# Fitting a nanobody to a helical DUF1825 surface

A tyrosine stands out among the methionines and phenylalanines on the helices of our target, a bacterial DUF1825 domain-containing protein. It offers a binder both a broad ring to lean on and a hydroxyl group for hydrogen bonding.

The target sequence: MAFFESEIVQEEARSLFSDYQNLMKLGGDYGKFDREGKKMFIGKMESLMERYKVFMKRFELSEDFQAKMTVEQLKTQLGQFGMTPDQMFEQMNLTLDRMKSQLDDS

The starting nanobody (VHH): EVQLLESGGGEVQPGGSLRLSCAASGFTVNILSDSWYRQAPGKQREWVSHIFLGIFIGYAESVKGRFTISRDNAKNTLYLQMSSLRAEDTAVYYCARFFLDDGSFVNVWGQGTLVTVKP

A model of the two together, with the target as the first chain:
Amino acid sequence: MAFFESEIVQEEARSLFSDYQNLMKLGGDYGKFDREGKKMFIGKMESLMERYKVFMKRFELSEDFQAKMTVEQLKTQLGQFGMTPDQMFEQMNLTLDRMKSQLDDS
Amino acid sequence: EVQLLESGGGEVQPGGSLRLSCAASGFTVNILSDSWYRQAPGKQREWVSHIFLGIFIGYAESVKGRFTISRDNAKNTLYLQMSSLRAEDTAVYYCARFFLDDGSFVNVWGQGTLVTVKP
């Protein structure tokens, strides 16, 4: 069975889409959240990004040609900016950590 | 400052195809997602497709297999290739960008482009 057609992969993709959609709906109101609400939102975003990072590694390690090409396309796009996928996730995590620190300063 | 401008809408027969474009102006770093939404007359705006973190593509069930999202980073442009169009695809289509901007999550919308699929 192709990697994208695996029931386990499809179930995780549906879960990630659902969680992402919920965060997108809430993200427009982020500025209106109180301090604890902002911290909770950042935490949910951090969790989502980690789950996508793991999912991307499944693509990279897959025998499926389309999954491998998806990762290679990202590497090529990020390479134009001198960045790897791991560096992209690290930058996002550093940004989210900085946002959490700024909430503690208020 | 980020601004989004959709184009490519128009009238098409059932079964036809259209390609929508969303040109972004202004420089954006830390893009979380680029998305397409649509709003049919008298209905709520609904999610159509997204690219999350540059590689994670998702589609609404109603458009899977018929629509393809893509992004050209050099042109800072998001695309939606629509094929096998149906009357129920008639709507104003919007692009949106969700990104991190110095201590906040920001969501920016375009003005919309109308797609009409003639009965």

All structures and binding outcomes here came from computational prediction, and none was measured. Residues are numbered sequentially along each chain, not by an antibody scheme. Each mutant was made from, and compared with, the best design so far, called the baseline.

## 1. H50R

The predicted outcome for H50R, in the binder's CDR2 loop, was a loss of affinity. The change replaced a compact histidine ring with a long, positively charged arginine. Neither design could be placed reliably on the target, so contacts could not explain the result. The starting design remained the baseline.

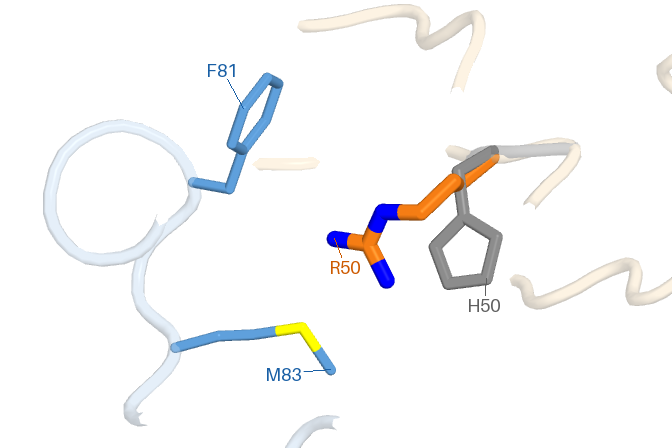
H50R near target F81 and M83, with the old binder laid onto the new pose, the old side chain in gray, the new one in orange and target residues in blue. The close-ups each come from a single predicted structure, whose polar contacts are dashed; the text follows the consensus of the predictions, so the two can differ.

## 2. G58N and G103L

Introducing G58N and G103L was predicted to raise binding to the target. The binder now took up a well-defined position, with its N58 in CDR2 against target F17 and its L103 in CDR3 against target R98, M99 and Q102.

Glycine has no side chain and leaves a backbone flexible, so replacing it may have both added contact surface and steadied the loops. Neither change was tested alone, and both went into the new baseline.

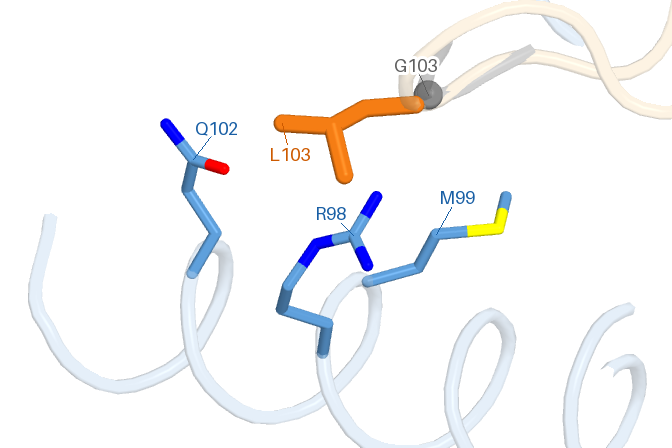
G103L beside target R98, M99 and Q102.

## 3. N58F and D102Q

For the N58F and D102Q mutant, the predicted strength of binding shrank sharply. Binder N58 had rested on target F17, while binder D102 in CDR3 had only grazed target T95. The mutant had no dependable placement.

Pairing one phenylalanine with another can look attractive, but the ring may not have fitted where asparagine did. Removing the aspartate's negative charge near target R98 could also have mattered. The effects could not be separated, and both changes were dropped.

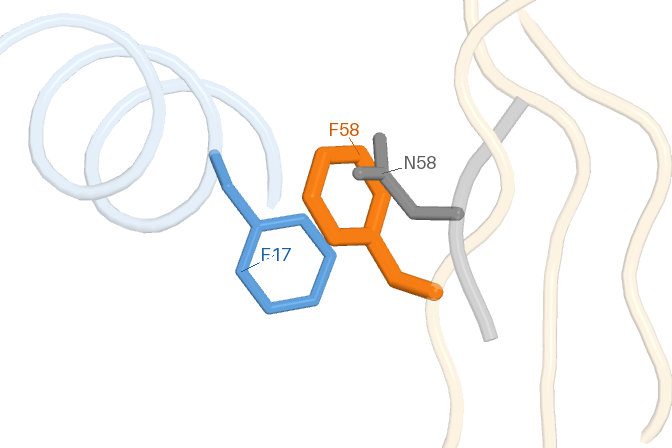
N58F next to target F17.

## 4. F105V

So here was the deal with F105V: it was predicted to bind the target worse. In the baseline, F105 of the binder's CDR3 nestled among target Y30, F41, M45, L96 and M99. Such a cluster of aromatic and greasy side chains suits a large, flat ring.

Valine is hydrophobic too, but was probably too short to span the cluster. The binder lost its clear position, and F105 stayed.

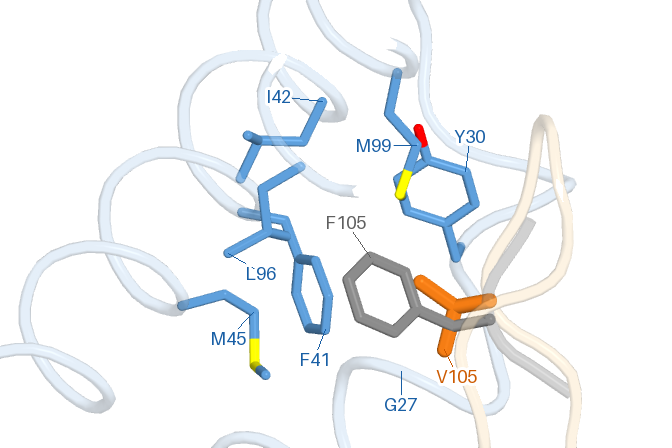
F105V among target Y30, F41, M45, L96 and M99.

## 5. L100F and D101R

Together, L100F and D101R appeared to impair modelled binding. Both sat in the binder's CDR3, where L100 had lain along target T95, L96 and M99, and D101 had made no lasting contact with the target.

No convincing complex emerged for the mutant. Phenylalanine may have crowded the target helix, or the charge reversal next door may have disturbed the loop. The baseline kept both original residues.

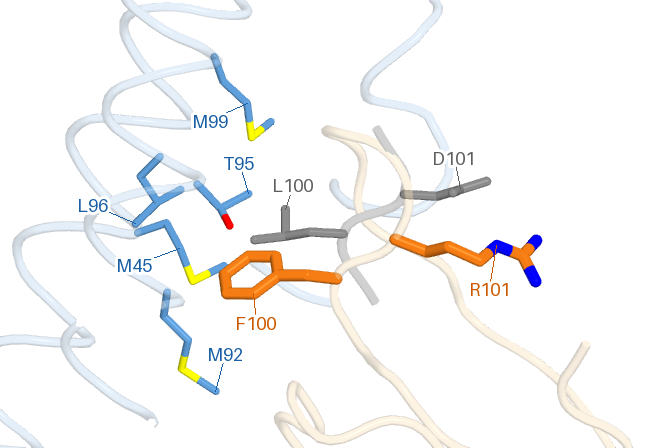
L100F and D101R with target M45, M92, T95, L96 and M99.

## 6. F98P

In the F98P mutant, predicted recognition of the target was poorer. Binder F98, near the start of CDR3, had pressed against target M24 and G27. A glycine in a helix leaves a shallow patch where a ring can lie close to the backbone.

Proline removed the aromatic surface and restricted the binder's backbone, and either effect might explain why the mutant's position became uncertain. The change was set aside.

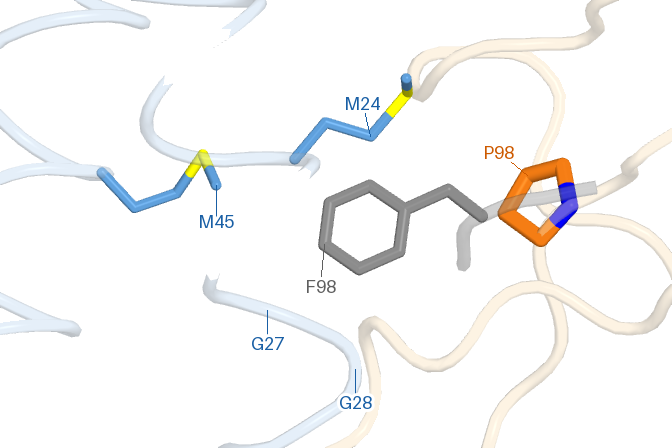
F98P laid onto the earlier design's pose, with target M24, G27, G28 and M45.

## 7. F105L

For F105L, the prediction was a large loss of affinity. The binder's ring again left its place among target Y30, F41, M45, L96 and M99, and no reliable arrangement took over.

Leucine is closer to phenylalanine in size than valine is, yet it offered no rescue. The two results suggested that this cluster favored the shape and reach of a ring over greasiness alone. The baseline kept F105.

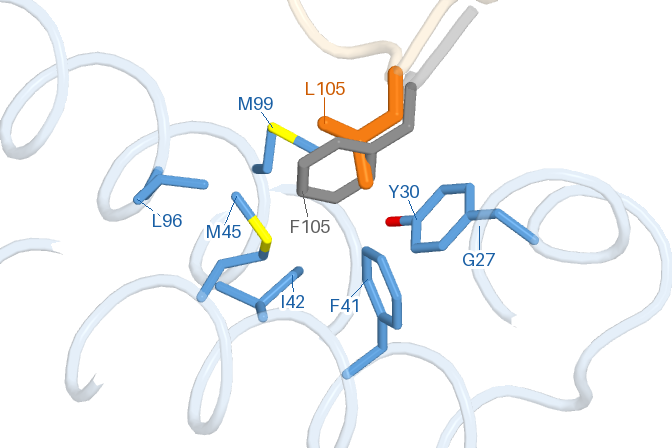
F105L surrounded by target Y30, F41, M45, L96 and M99.

## 8. F98L

Introducing F98L was expected to lower binding steeply. Leucine kept the binder position hydrophobic without proline's backbone restriction, but the mutant still found no settled place on the target.

A branched side chain may have been a poor substitute for a flat face over target M24 and G27. The contacts did not explain why leucine fared worse than proline. Binder F98 was retained.

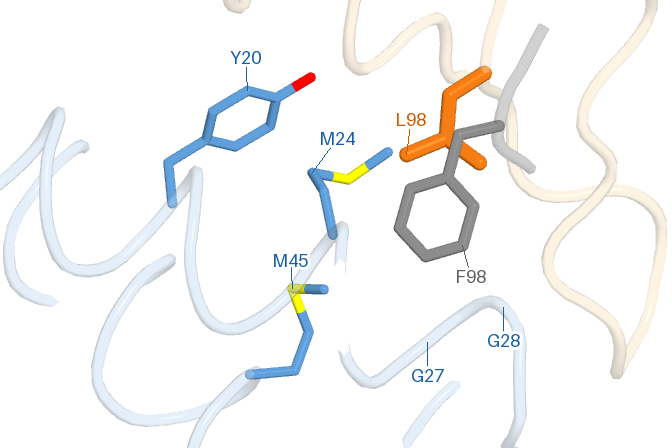
F98L with target Y20, M24, G27, G28 and M45.

## 9. I31M and F98Y

For the I31M and F98Y mutant, computed binding strength fell a long way. Binder I31 in CDR1 had only brushed target M92, whereas binder F98 had sat against target M24 and G27.

Methionine brought a more flexible chain, and tyrosine added a polar hydroxyl to the ring. With no trustworthy complex to inspect, this mutant alone could not show which was responsible. Neither change was kept.

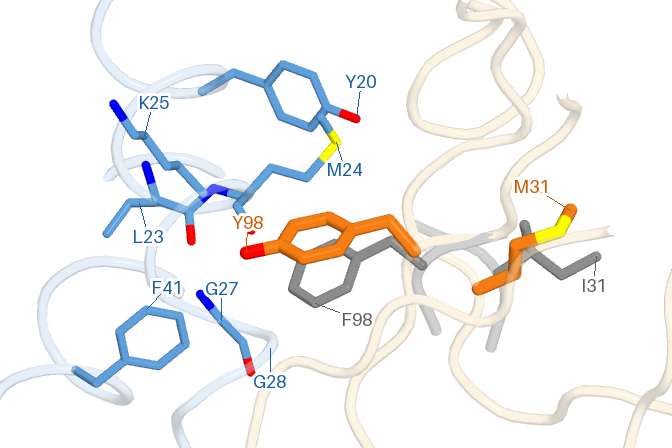
The F98Y and I31M mutant laid onto the earlier design's pose, with target residues including Y20, M24, G27 and F41.

## 10. I55G and V106L

The story with I55G and V106L was that predicted binding stayed about the same. Binder I55 in CDR2 had leaned on target M56, L74 and L78, while glycine only skimmed target L74 and Q77. At binder position 106 in CDR3, neither valine nor leucine held a steady contact.

Elsewhere, binder F56 reached target L74, binder N73 hydrogen-bonded to target Q80, and binder D102 met target R98. In exchange, binder F98 lost its packing against target G27, as did binder L103 against target R98 and M99. The gains and losses may have cancelled, and the baseline stood.

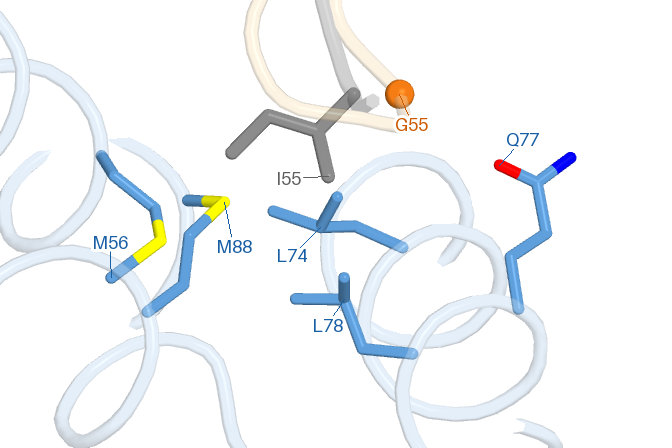
I55G with target M56, L74, Q77, L78 and M88.

## 11. F98R and L103G

F98R with L103G appeared, in the prediction, to impair binding severely. The first change put a charge where the binder's ring had covered nonpolar target M24 and G27. The second removed the side chain that had met target R98, M99 and Q102.

Either could have loosened CDR3, and the mutant could not be positioned with confidence. Both changes were discarded.

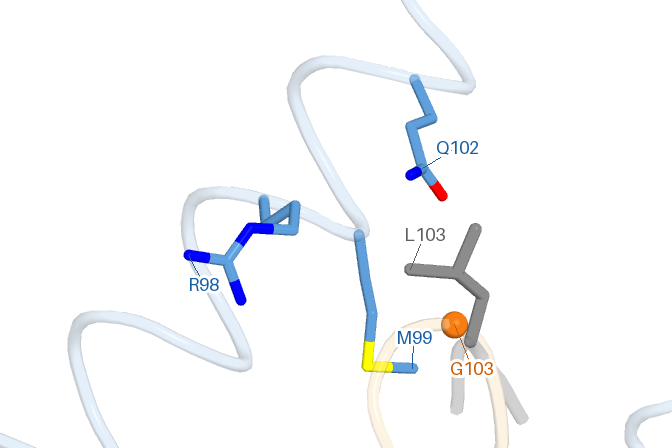
L103G beside target R98, M99 and Q102.

## 12. F98Y

With F98Y alone, predicted recognition of the target was far poorer, and the binder's placement was again unresolved. The tyrosine was therefore enough to cause a large drop without I31M.

Its only difference from phenylalanine is a hydroxyl, which may have lacked room or a hydrogen-bond partner near target M24 and G27. Taken with the other substitutions, this suggested that binder position 98 needed a ring that was both flat and nonpolar. The baseline was unchanged.

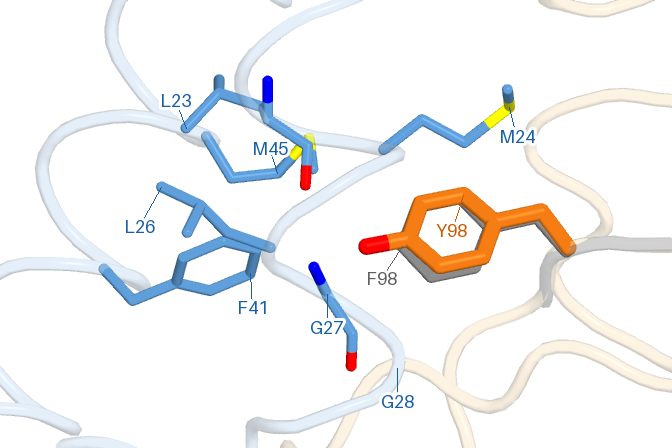
F98Y laid onto the earlier design's pose, with target residues including M24, G27, F41 and M45.

## 13. I55G

The predicted outcome for I55G by itself was a gain of affinity. The binder gave up isoleucine's contacts with target M56, L74 and L78, leaving a glycine that just grazed target Q73 and L74. Binder L53 also parted from target M92. However, binder F52 gained contact with target M49, binder F56 with target L74, and binder F98 with target Y20.

Removing a branched side chain may have freed CDR2 to turn and let the binder's rings settle more snugly. Comparison with mutant 10 suggested that V106L had offset this benefit, despite having no steady target contact. I55G joined the baseline.

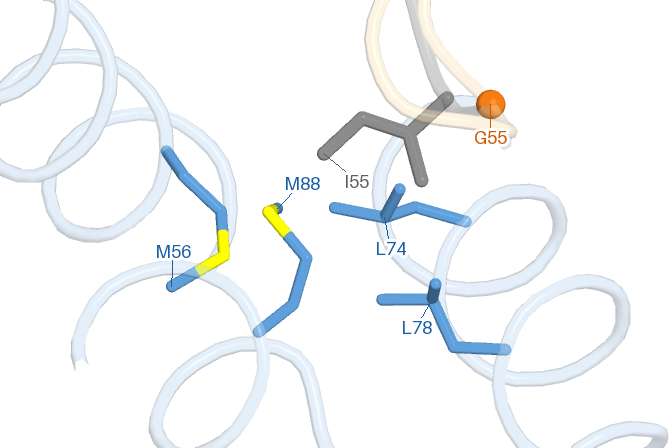
I55G with target M56, L74, L78 and M88.

## 14. H50R

Introducing H50R into this baseline was predicted to raise binding. The binder's histidine had rested on target F17 and Y20. Arginine instead lay along target Q21 and M24 and hydrogen-bonded to that glutamine, a good use of a long carbon chain with a polar tip.

Its neighbors shifted too. Binder S33 traded its packing and hydrogen bond with target Y20 for contact with target M24, while the backbone of binder L32 picked up a hydrogen bond to the tyrosine. Binder F52 replaced binder W47 against target F17.

The same change had hurt in mutant 1, so its value probably depended on the intervening changes having positioned the loops. H50R was carried forward.

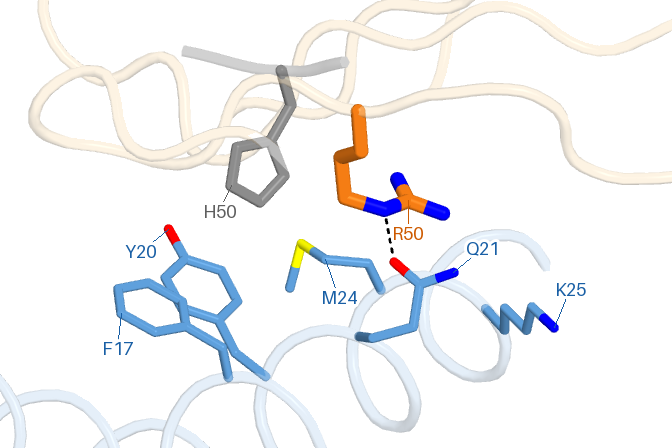
H50R with target F17, Y20, Q21, M24 and K25.

## 15. V29Y and L103F

For the V29Y and L103F mutant, predicted binding strength dropped sharply. In the binder's CDR1, V29 had touched target F81, and tyrosine reached target M83 as well. In its CDR3, L103 had by now only brushed target M99 and Q102, whereas phenylalanine sat against that glutamine.

These contacts did not explain the loss, a reminder that touching more of the target need not improve a design. Neither change was adopted.

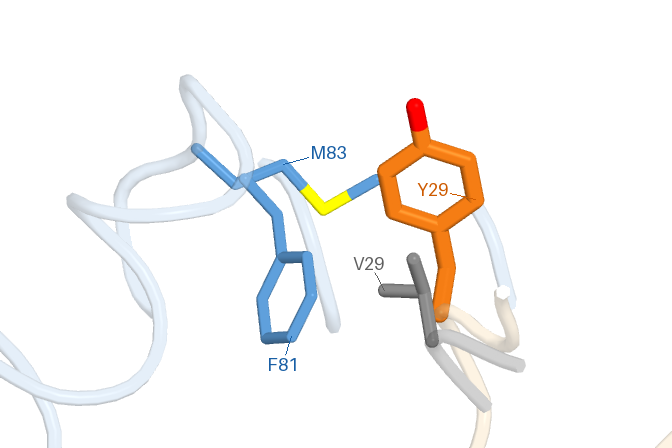
V29Y near target F81 and M83.

## 16. L53W

Here was the deal with L53W: it was predicted to bind far worse. Binder L53 in CDR2 had done double duty, tucking its side chain against target Y20, Y52 and M88 while its backbone hydrogen-bonded to both tyrosines.

With tryptophan, no credible complex remained. The much larger side chain probably could not fit without pulling that backbone away from its partners, and L53 stayed.

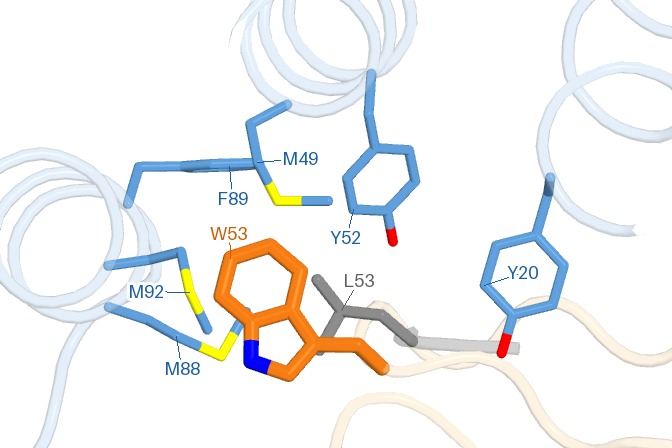
L53W among target Y20, M49, Y52, M88, F89 and M92.

## What this target wants

The best design carried H50R, I55G, G58N and G103L. It was predicted to bind far better than the start, although confidence in its modelled interface was only moderate.

Its sequence: EVQLLESGGGEVQPGGSLRLSCAASGFTVNILSDSWYRQAPGKQREWVSRIFLGGFINYAESVKGRFTISRDNAKNTLYLQMSSLRAEDTAVYYCARFFLDDLSFVNVWGQGTLVTVKP

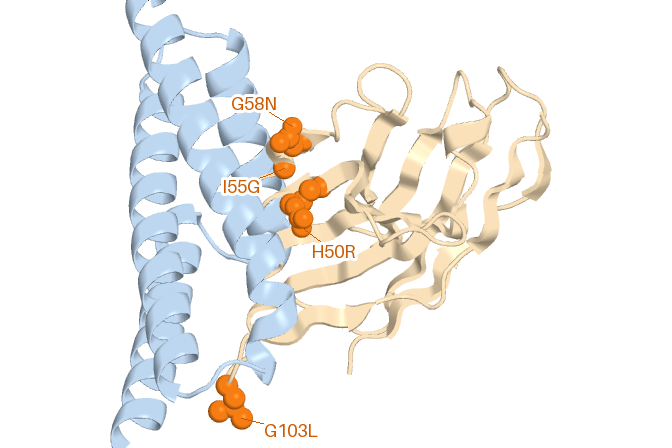
The whole final complex, with the target in pale blue, the binder in pale orange and side chains that differ from the start as orange spheres.

In the binder's CDR3, the predictions favored phenylalanine at both 98 and 105. The first covered target M24, G27 and F41, and the second filled the cluster of target Y30, F41, M45, L96 and M99. Alongside them, binder L100 lay against target T95, L96 and M99, and binder D102 formed a salt bridge and a backbone hydrogen bond with target R98, though neither position was varied alone.

In CDR2, they favored leucine at 53, glycine at 55 and, with the other changes present, arginine at 50 to reach target Q21. Binder F52 and F56 added aromatic packing around target F17, while the backbones of binder L32 and L53 hydrogen-bonded to the central tyrosine, target Y20. At the CDR1 edge, binder F27 and V29 met target F81. Binder N58 and L103 helped as a pair, although neither was a major contact in the end.

The predictions argued against aliphatic replacements for binder F98 or F105, a hydroxyl on the ring at 98, tryptophan at 53, and the combination of larger rings at 29 and 103. They favored closely fitted nonpolar side chains, with hydrogen-bond partners placed for the target's Y20, Q21 and Y52.